The target is terminase.

Target sequence: MAVPSAKVLREYLGEDYEESDEELIKLYVETHQFYRRLQKEVKSSKLMYEYTNKAGATNMVKNPLSIELTKTVQTLNNLLKSLGLTPSQRKKLNQGNGSGEDDDDFDDF

Starting minibinder sequence: SKMEIARRMKRRIVNAAFLAKRDPREARRIVDELGRELEALRRNGLVEEEDYQLLSQMLYLATRMVSFEEAAQ

Predicted complex (target, then binder):
């Protein structure tokens, strides 16, 4: 079992690292694993389902797993903010999470 | 101290989150107990408001992990 996210988080904190950060670091790693499980389950299911009420009207509703996935992405970002990581560091860590926030544009070309 | 109480609560919440995959029933009991304890700590002024808000978010997350694992079992 790899633990690369915890090591990276400690490295980003550097001199700002405190042992009291360990609980948040551990929770981030566990939440990231939870996110991956949710992502896998969402990929294997529909994002929207038809729901037909008792009156016969049919509507599209969001998959509850998709809702949980969105909440978990927000939680991962909030944990990084609570650790005091910079926006640049958070963006680097979030590249694999699907958050989609990107402060760096192509203007560096 | 209030700071050590908050740190101990963080540790207990993290342990419950780790337990959710292996033993979701026991993890459920733990997060429910932690919820009652957190509210008691707030009522008695034993945690700072900033710590209460963070602890509440952490506990909510752990509880969602437990709920997911219960449904997956």
């Amino acid at each position: 079992m790899a633990v690369p996210s915890a090591k990276v988080l400690r490295e980003y904190l550097g001199e700002d690292y405190e042992e009291s950060d360990e609980e948040l670091i551990k929770l981030y790693v566990e939440t990231h694993q939870f996110y991956r499980r949710l992502q896998k389950e969402v990929k294997s299911s529909k994002l929207m389902y038809e729901y037909t009420n008792k009156a016969g009207a049919t509507n599209m509703v969001k998959n509850p797993l998709s809702i949980e996935l969105t909440k978990t992405v927000q939680t991962l970002n909030n944990l990084l903010k609570s650790l005091g990581l910079t926006p640049s560091q958070r963006k680097k860590l979030n590249q694999g999470n699907g958050s989609g926030e990107d402060d760096d544009d192509f203007d560096d070309f | 101290s209030k700071m050590e109480i908050a740190r101990r609560m963080k540790r207990r919440i993290v342990n419950a989150a780790f337990l959710a995959k292996r033993d979701p029933r026991e993890a459920r009991r733990i997060v429910d107990e932690l919820g009652r304890e957190l509210e008691a700590l707030r009522r008695n002024g034993l945690v700072e408001e900033e710590d209460y808000q963070l602890l509440s978010q952490m506990l909510y997350l752990a509880t969602r992990m437990v709920s997911f694992e219960e449904a997956a079992q």

All structures and effects on binding described here are computed predictions, and none has been measured.

The first design makes the swap K21->D in helix 1 of the binder, and it is disfavored by the calculation. K21 sits at the edge of the interface, just brushing the target's E30, Q33 and R37, and the variant cannot be placed on the target with confidence. Aspartate shortens the side chain and reverses its charge, which may be unwelcome near E30. The starting sequence remains the baseline, the best design so far and the one on which new swaps are made.

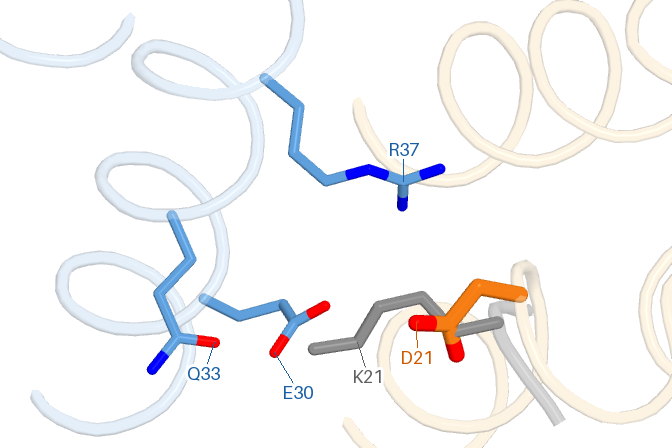
The binder swap K21->D beside target E30, Q33 and R37, with the old side chain in gray, the new one in orange and target residues in blue. Here and below, any dashes link polar atoms that lie close in one sampled model; the text follows the consensus of the predictions, so the two can differ.

Combining R7->Y and V14->Y in helix 1 with L61->K in helix 3 is predicted to diminish binding. In the baseline, R7 rests against the target's S20, V14 against its E23 and K26, and L61 against its L27, T31 and T75. No reliable arrangement emerges for the variant. A tyrosine may crowd the space that valine fills, and lysine may bury a charge among uncharged neighbors, but the effects of the three swaps cannot be separated.

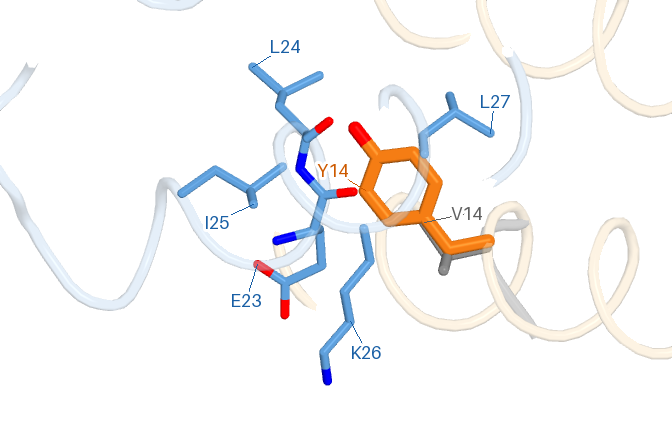
V14->Y laid onto the baseline pose, with target E23, L24, I25, K26 and L27.

The swap R64->K, in helix 3, is predicted to be tolerated, with no clear gain or loss. Arginine forms a salt bridge with the target's E68, hydrogen-bonds to that residue's backbone and to T72, and lies along K71. Lysine keeps only the packing and salt bridge with E68. This suggests that the charge pairing matters more here than the additional hydrogen bonds of arginine's branched tip. The baseline keeps R64.

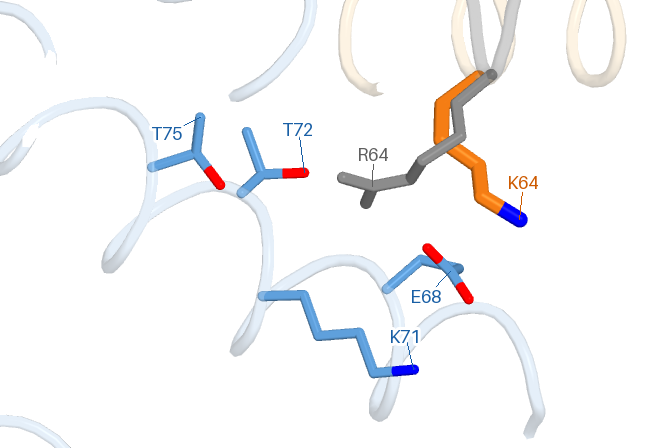
R64->K with target E68, K71, T72 and T75.

With K10->R in helix 1, the design comes out behind in the prediction. K10 leans on the target's E23, and arginine would preserve a positive charge beside that acid, yet the model finds no convincing placement for the variant. The contacts do not explain the loss, and lysine stays.

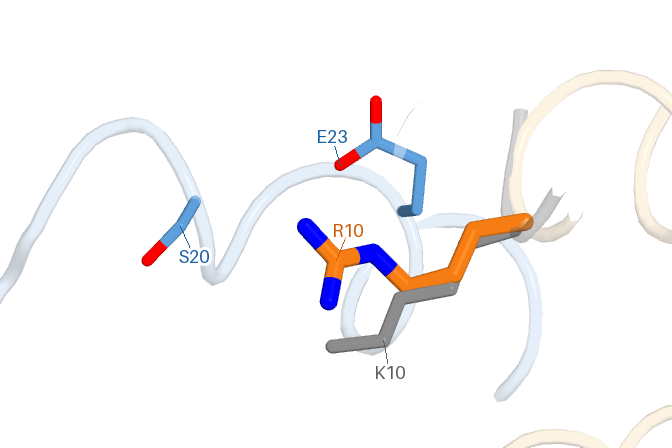
K10->R near target S20 and E23.

Near the end of helix 3, E69->H makes the design less likely to bind, by the model. E69 forms a salt bridge with the target's R37, whereas the position of the histidine variant is uncertain. Histidine is mostly neutral at physiological pH, so the loss of a negative partner for R37 is a plausible cause.

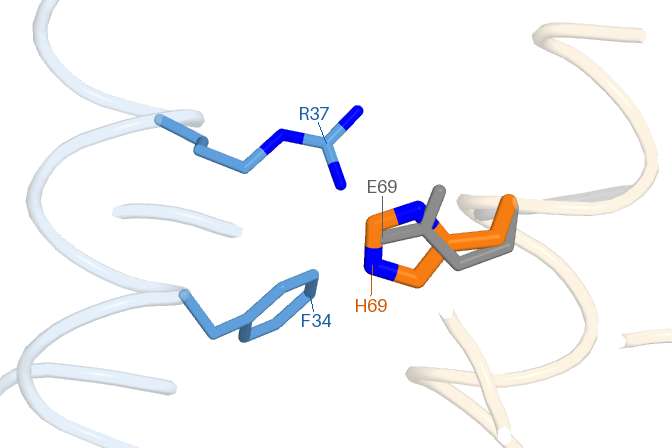
E69->H laid onto the baseline pose, with target F34 and R37.

At the same position, E69->R is predicted to be damaging. It would replace the attraction to the target's R37 with a meeting of positive charges, and no dependable complex results. Since both a largely neutral and a positive replacement fare worse, the acidic group is probably what suits this site. E69 is retained.

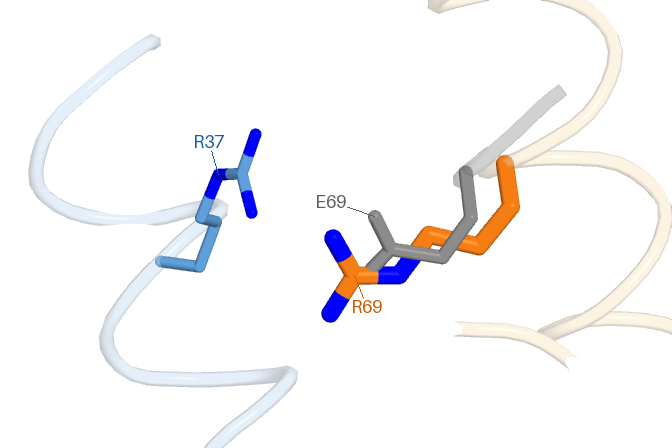
E69->R beside target R37.

The calculation next treats M65->A, in helix 3, and disfavors it. Methionine reaches across the target's E30, T31 and F34, its flexible, nonpolar chain being a good match for the aromatic ring of F34. The variant has no well-defined placement, and alanine's lone methyl group presumably leaves that surface uncovered.

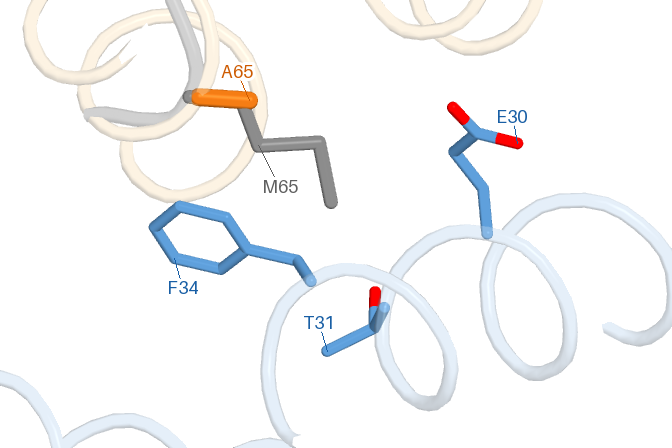
M65->A laid onto the baseline pose, with target E30, T31 and F34.

A design carrying R11->A and A17->L in helix 1, together with L54->I in helix 3, falls behind the baseline in the prediction. Beforehand, R11 makes a salt bridge with the target's E23, A17 grazes its L27 and E30, and L54 sits against its L24. The new contacts cannot be read with confidence. The lost charge pair, the added bulk at position 17 and the altered branching at position 54 could each contribute.

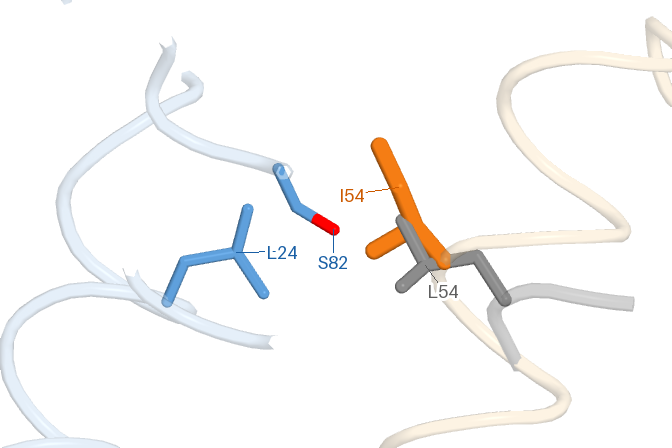
L54->I with target L24 and S82.

On its own, V14->I in helix 1 is predicted to diminish binding. Valine lies against the target's E23 and K26. Isoleucine adds only one carbon, yet the model no longer settles on a bound arrangement. One reading is that the helices approach too closely here for a larger residue, which would also fit the earlier design containing V14->Y. The baseline is still the starting sequence.

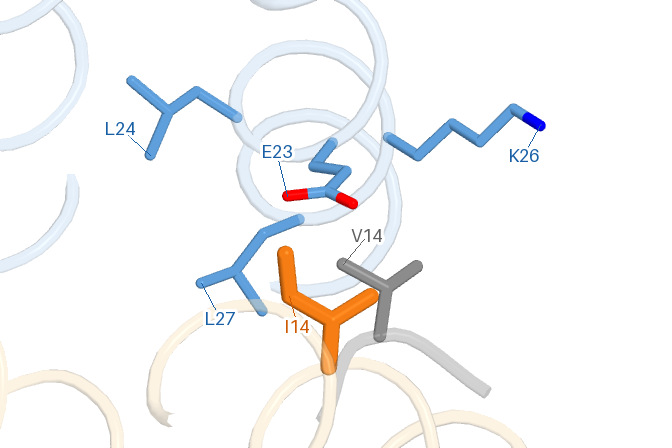
V14->I among target E23, L24, K26 and L27.

The swap K21->R, in helix 1, is strongly favored by the calculation. The arginine itself makes only glancing contact with the target's Q33 and R37, and no longer reaches E30 as lysine did. The main changes lie elsewhere. Binder R7 gains packing against target E19 and a salt bridge with E23, and binder R22 pairs with target E30. Meanwhile, binder M65 and F68 lose touch with target E30 and R37, respectively. Helix 1 may be seating better along the target's acidic residues, although the local contacts do not explain so large a gain. This design becomes the baseline, and R21 is carried forward.

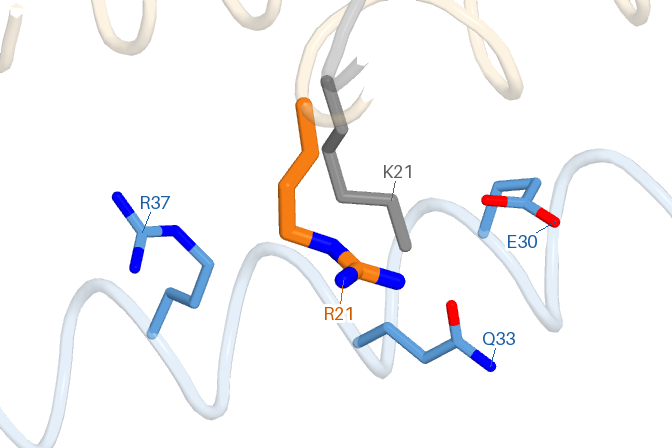
K21->R with target E30, Q33 and R37.

Made alone on this baseline, A17->L is predicted to be severely damaging. The alanine, in helix 1, only skims the target's L27 and E30, and the leucine variant has no trustworthy placement. Light contact need not mean spare room: alanine probably fits because it is small, while leucine would hold the helices apart.

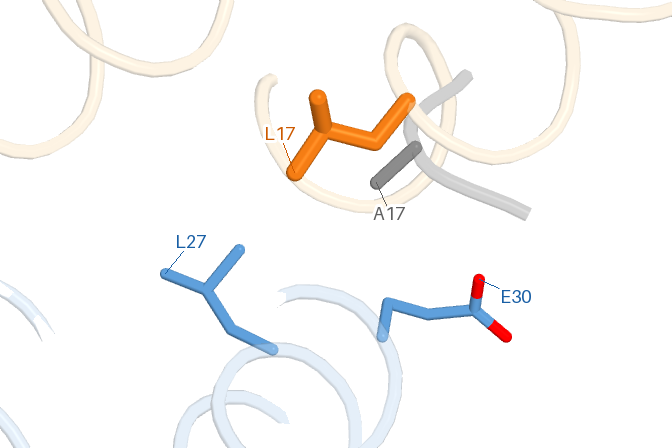
A17->L facing target L27 and E30.

The design with F68->Y, in helix 3, comes out behind in the prediction. In the current baseline, the phenyl ring nestles among the target's F34, L38, E41 and L65. Tyrosine keeps F34 and L38 and hydrogen-bonds to E41, but loses L65. Elsewhere, binder R11 gains a salt bridge with target E23 and binder Q57 a hydrogen bond to target N78, while binder R21 moves close to the like-charged target R37. The binder also loses the links from its R22, Y60 and R64 to target E30, K71 and T75, respectively. A hydroxyl may be a poor fit for this largely nonpolar patch even when it finds a partner, though so many shifts leave the cause uncertain. F68 stays.

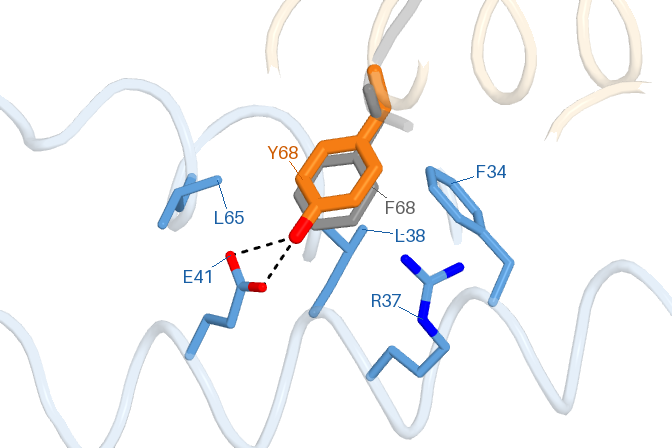
F68->Y among target F34, R37, L38, E41 and L65.

Also in helix 3, M58->F leaves the design far less likely to bind, by the model. Methionine fits against the target's L24 and L27, and no credible complex is found once it is replaced. Both side chains are hydrophobic, so the likely difficulty is shape: a rigid ring cannot bend around the leucines as methionine can.

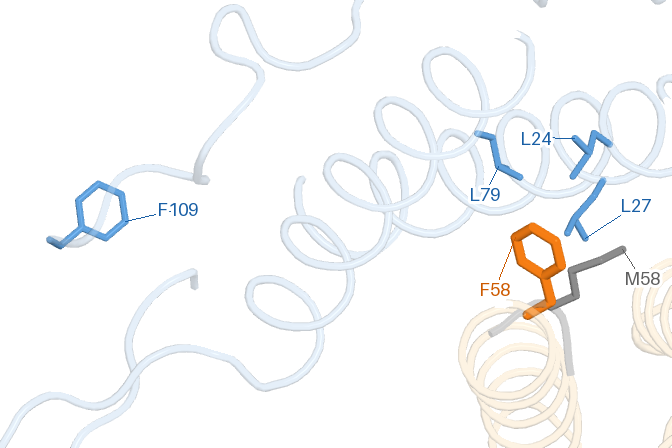
M58->F with target L24, L27, L79 and F109.

Together, R11->Y and R22->A in helix 1 and M65->G in helix 3 are heavily disfavored by the calculation. In the baseline, R11 touches the target's E23, R22 forms a salt bridge with its E30, and M65 covers its T31 and F34. Where the variant would sit is unclear. It gives up positive charges facing an acidic surface, and glycine both removes packing and tends to destabilize a helix, but no single swap can be assigned the loss.

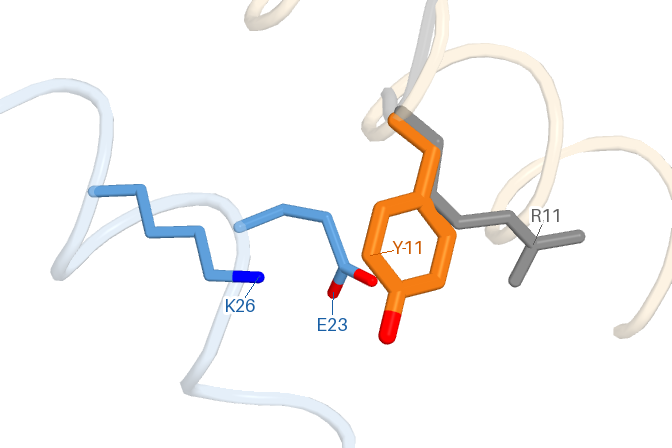
R11->Y laid onto the baseline pose, with target E23 and K26.

The swap L61->M, in helix 3, comes out about level in the prediction. Leucine contacts the target's L27, T31 and T75, while methionine keeps the threonines, leaves L27 and reaches F34 and T72. Binder F18 and M65 gain contact with target K26 and E30, respectively. Against that, binder R21 nears target R37, binder R22 loses its salt bridge with target E30, and binder R64 loses its hydrogen bonds to target T72 and T75. The gains and losses appear to cancel, and the baseline keeps L61.

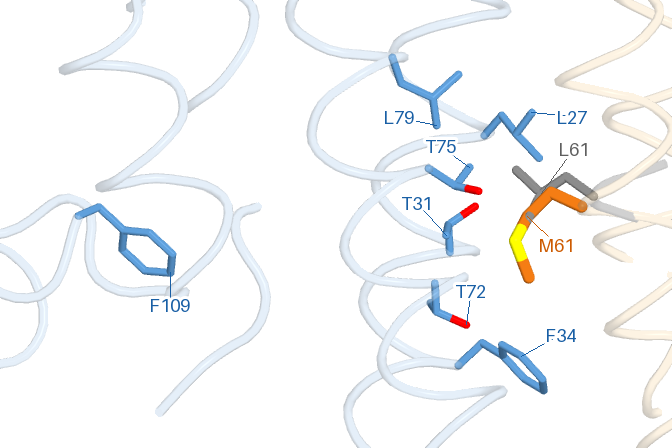
L61->M with nearby target residues, including L27, T31, F34, T72 and T75.

One turn along the same helix, M65->Y is predicted to diminish binding sharply. Methionine lies against the target's T31 and F34 in the baseline, and the tyrosine variant cannot be positioned reliably. Taken with the alanine result, this suggests a space that needs filling but cannot take a broad, rigid ring with a polar tip.

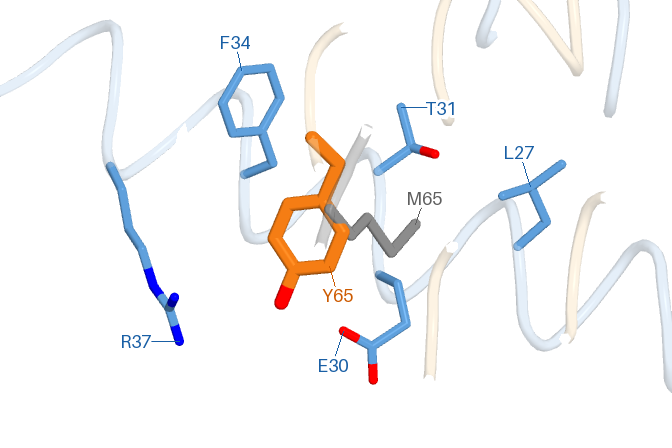
M65->Y among target L27, E30, T31, F34 and R37.

A design joining F18->I in helix 1 with L55->V and L61->Q in helix 3 is predicted to boost binding. I18 rests on the target's E30 as phenylalanine did, and position 55 has no lasting contact with the target before or after. Q61 gives up target L27 but stays against T31 and T75, and adds a hydrogen bond to T75. Its amide plausibly suits a site lined with threonines, which offer hydroxyl as well as methyl groups. Elsewhere, binder M58 gains contact with target E23, and binder R64 trades its hydrogen bond to target T75 for one to the backbone of E68. The gain comes although binder R21 approaches target R37, binder M65 leaves target T31, and binder R22 loses its salt bridge with target E30, which therefore seems dispensable. None of the three swaps is tested alone, so the credit belongs to the set, and all are kept.

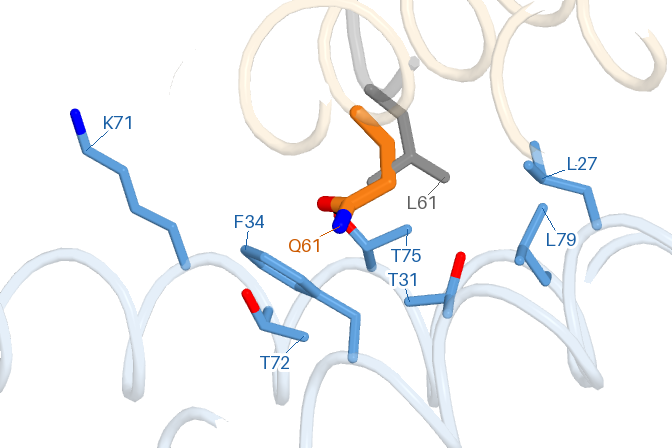
L61->Q with nearby target residues, including L27, T31, T72 and T75.

This design is the best overall. It differs from the start by F18->I, K21->R, L55->V and L61->Q, comes out far ahead of it in the prediction, and has a confidently modelled interface.

Final sequence: SKMEIARRMKRRIVNAAILARRDPREARRIVDELGRELEALRRNGLVEEEDYQLVSQMLYQATRMVSFEEAAQ

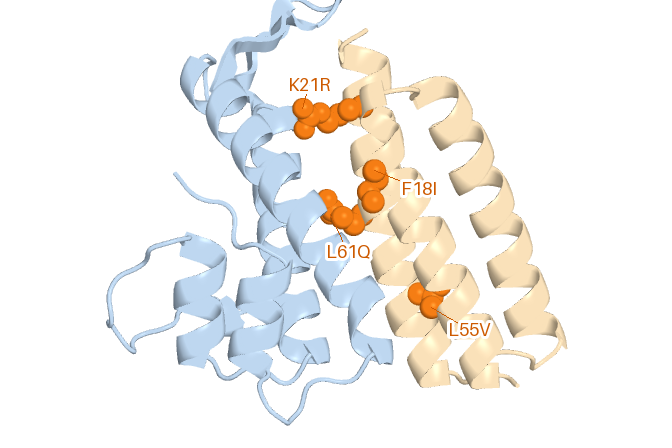
The whole final complex, with the target in pale blue, the binder in pale orange and the side chains that differ from the start as orange spheres.

Against this terminase surface, the predictions favor a binder that presents two helices with different roles. Helix 1 brings positive side chains, R7, K10 and R11, to the acidic stretch around the target's E19 and E23. It does best with compact residues at positions 14 and 17, and with I18 resting on target E30 in the final combination. At its edge, position 21 strongly favors arginine over lysine and disfavors aspartate, even though the arginine ends up near the target's R37.

Helix 3 supplies most of the nonpolar packing: L54 against target L24, a flexible M58 against target L24 and L27, M65 against target F34, and F68 against target F34 and L38. Its polar contacts call for a positive residue at position 64 to meet target E68 and an acid at position 69 to meet target R37, while Y60 hydrogen-bonds to target K71. Position 61 accepts the uncharged side chains of leucine or methionine and, in the best combination, a glutamine bonded to target T75. The predictions argue against enlarging binder positions 14 and 17, placing aromatic rings at 58 or 65, trimming 65, adding a hydroxyl at 68, removing the negative charge at 69, or exchanging K10 for arginine.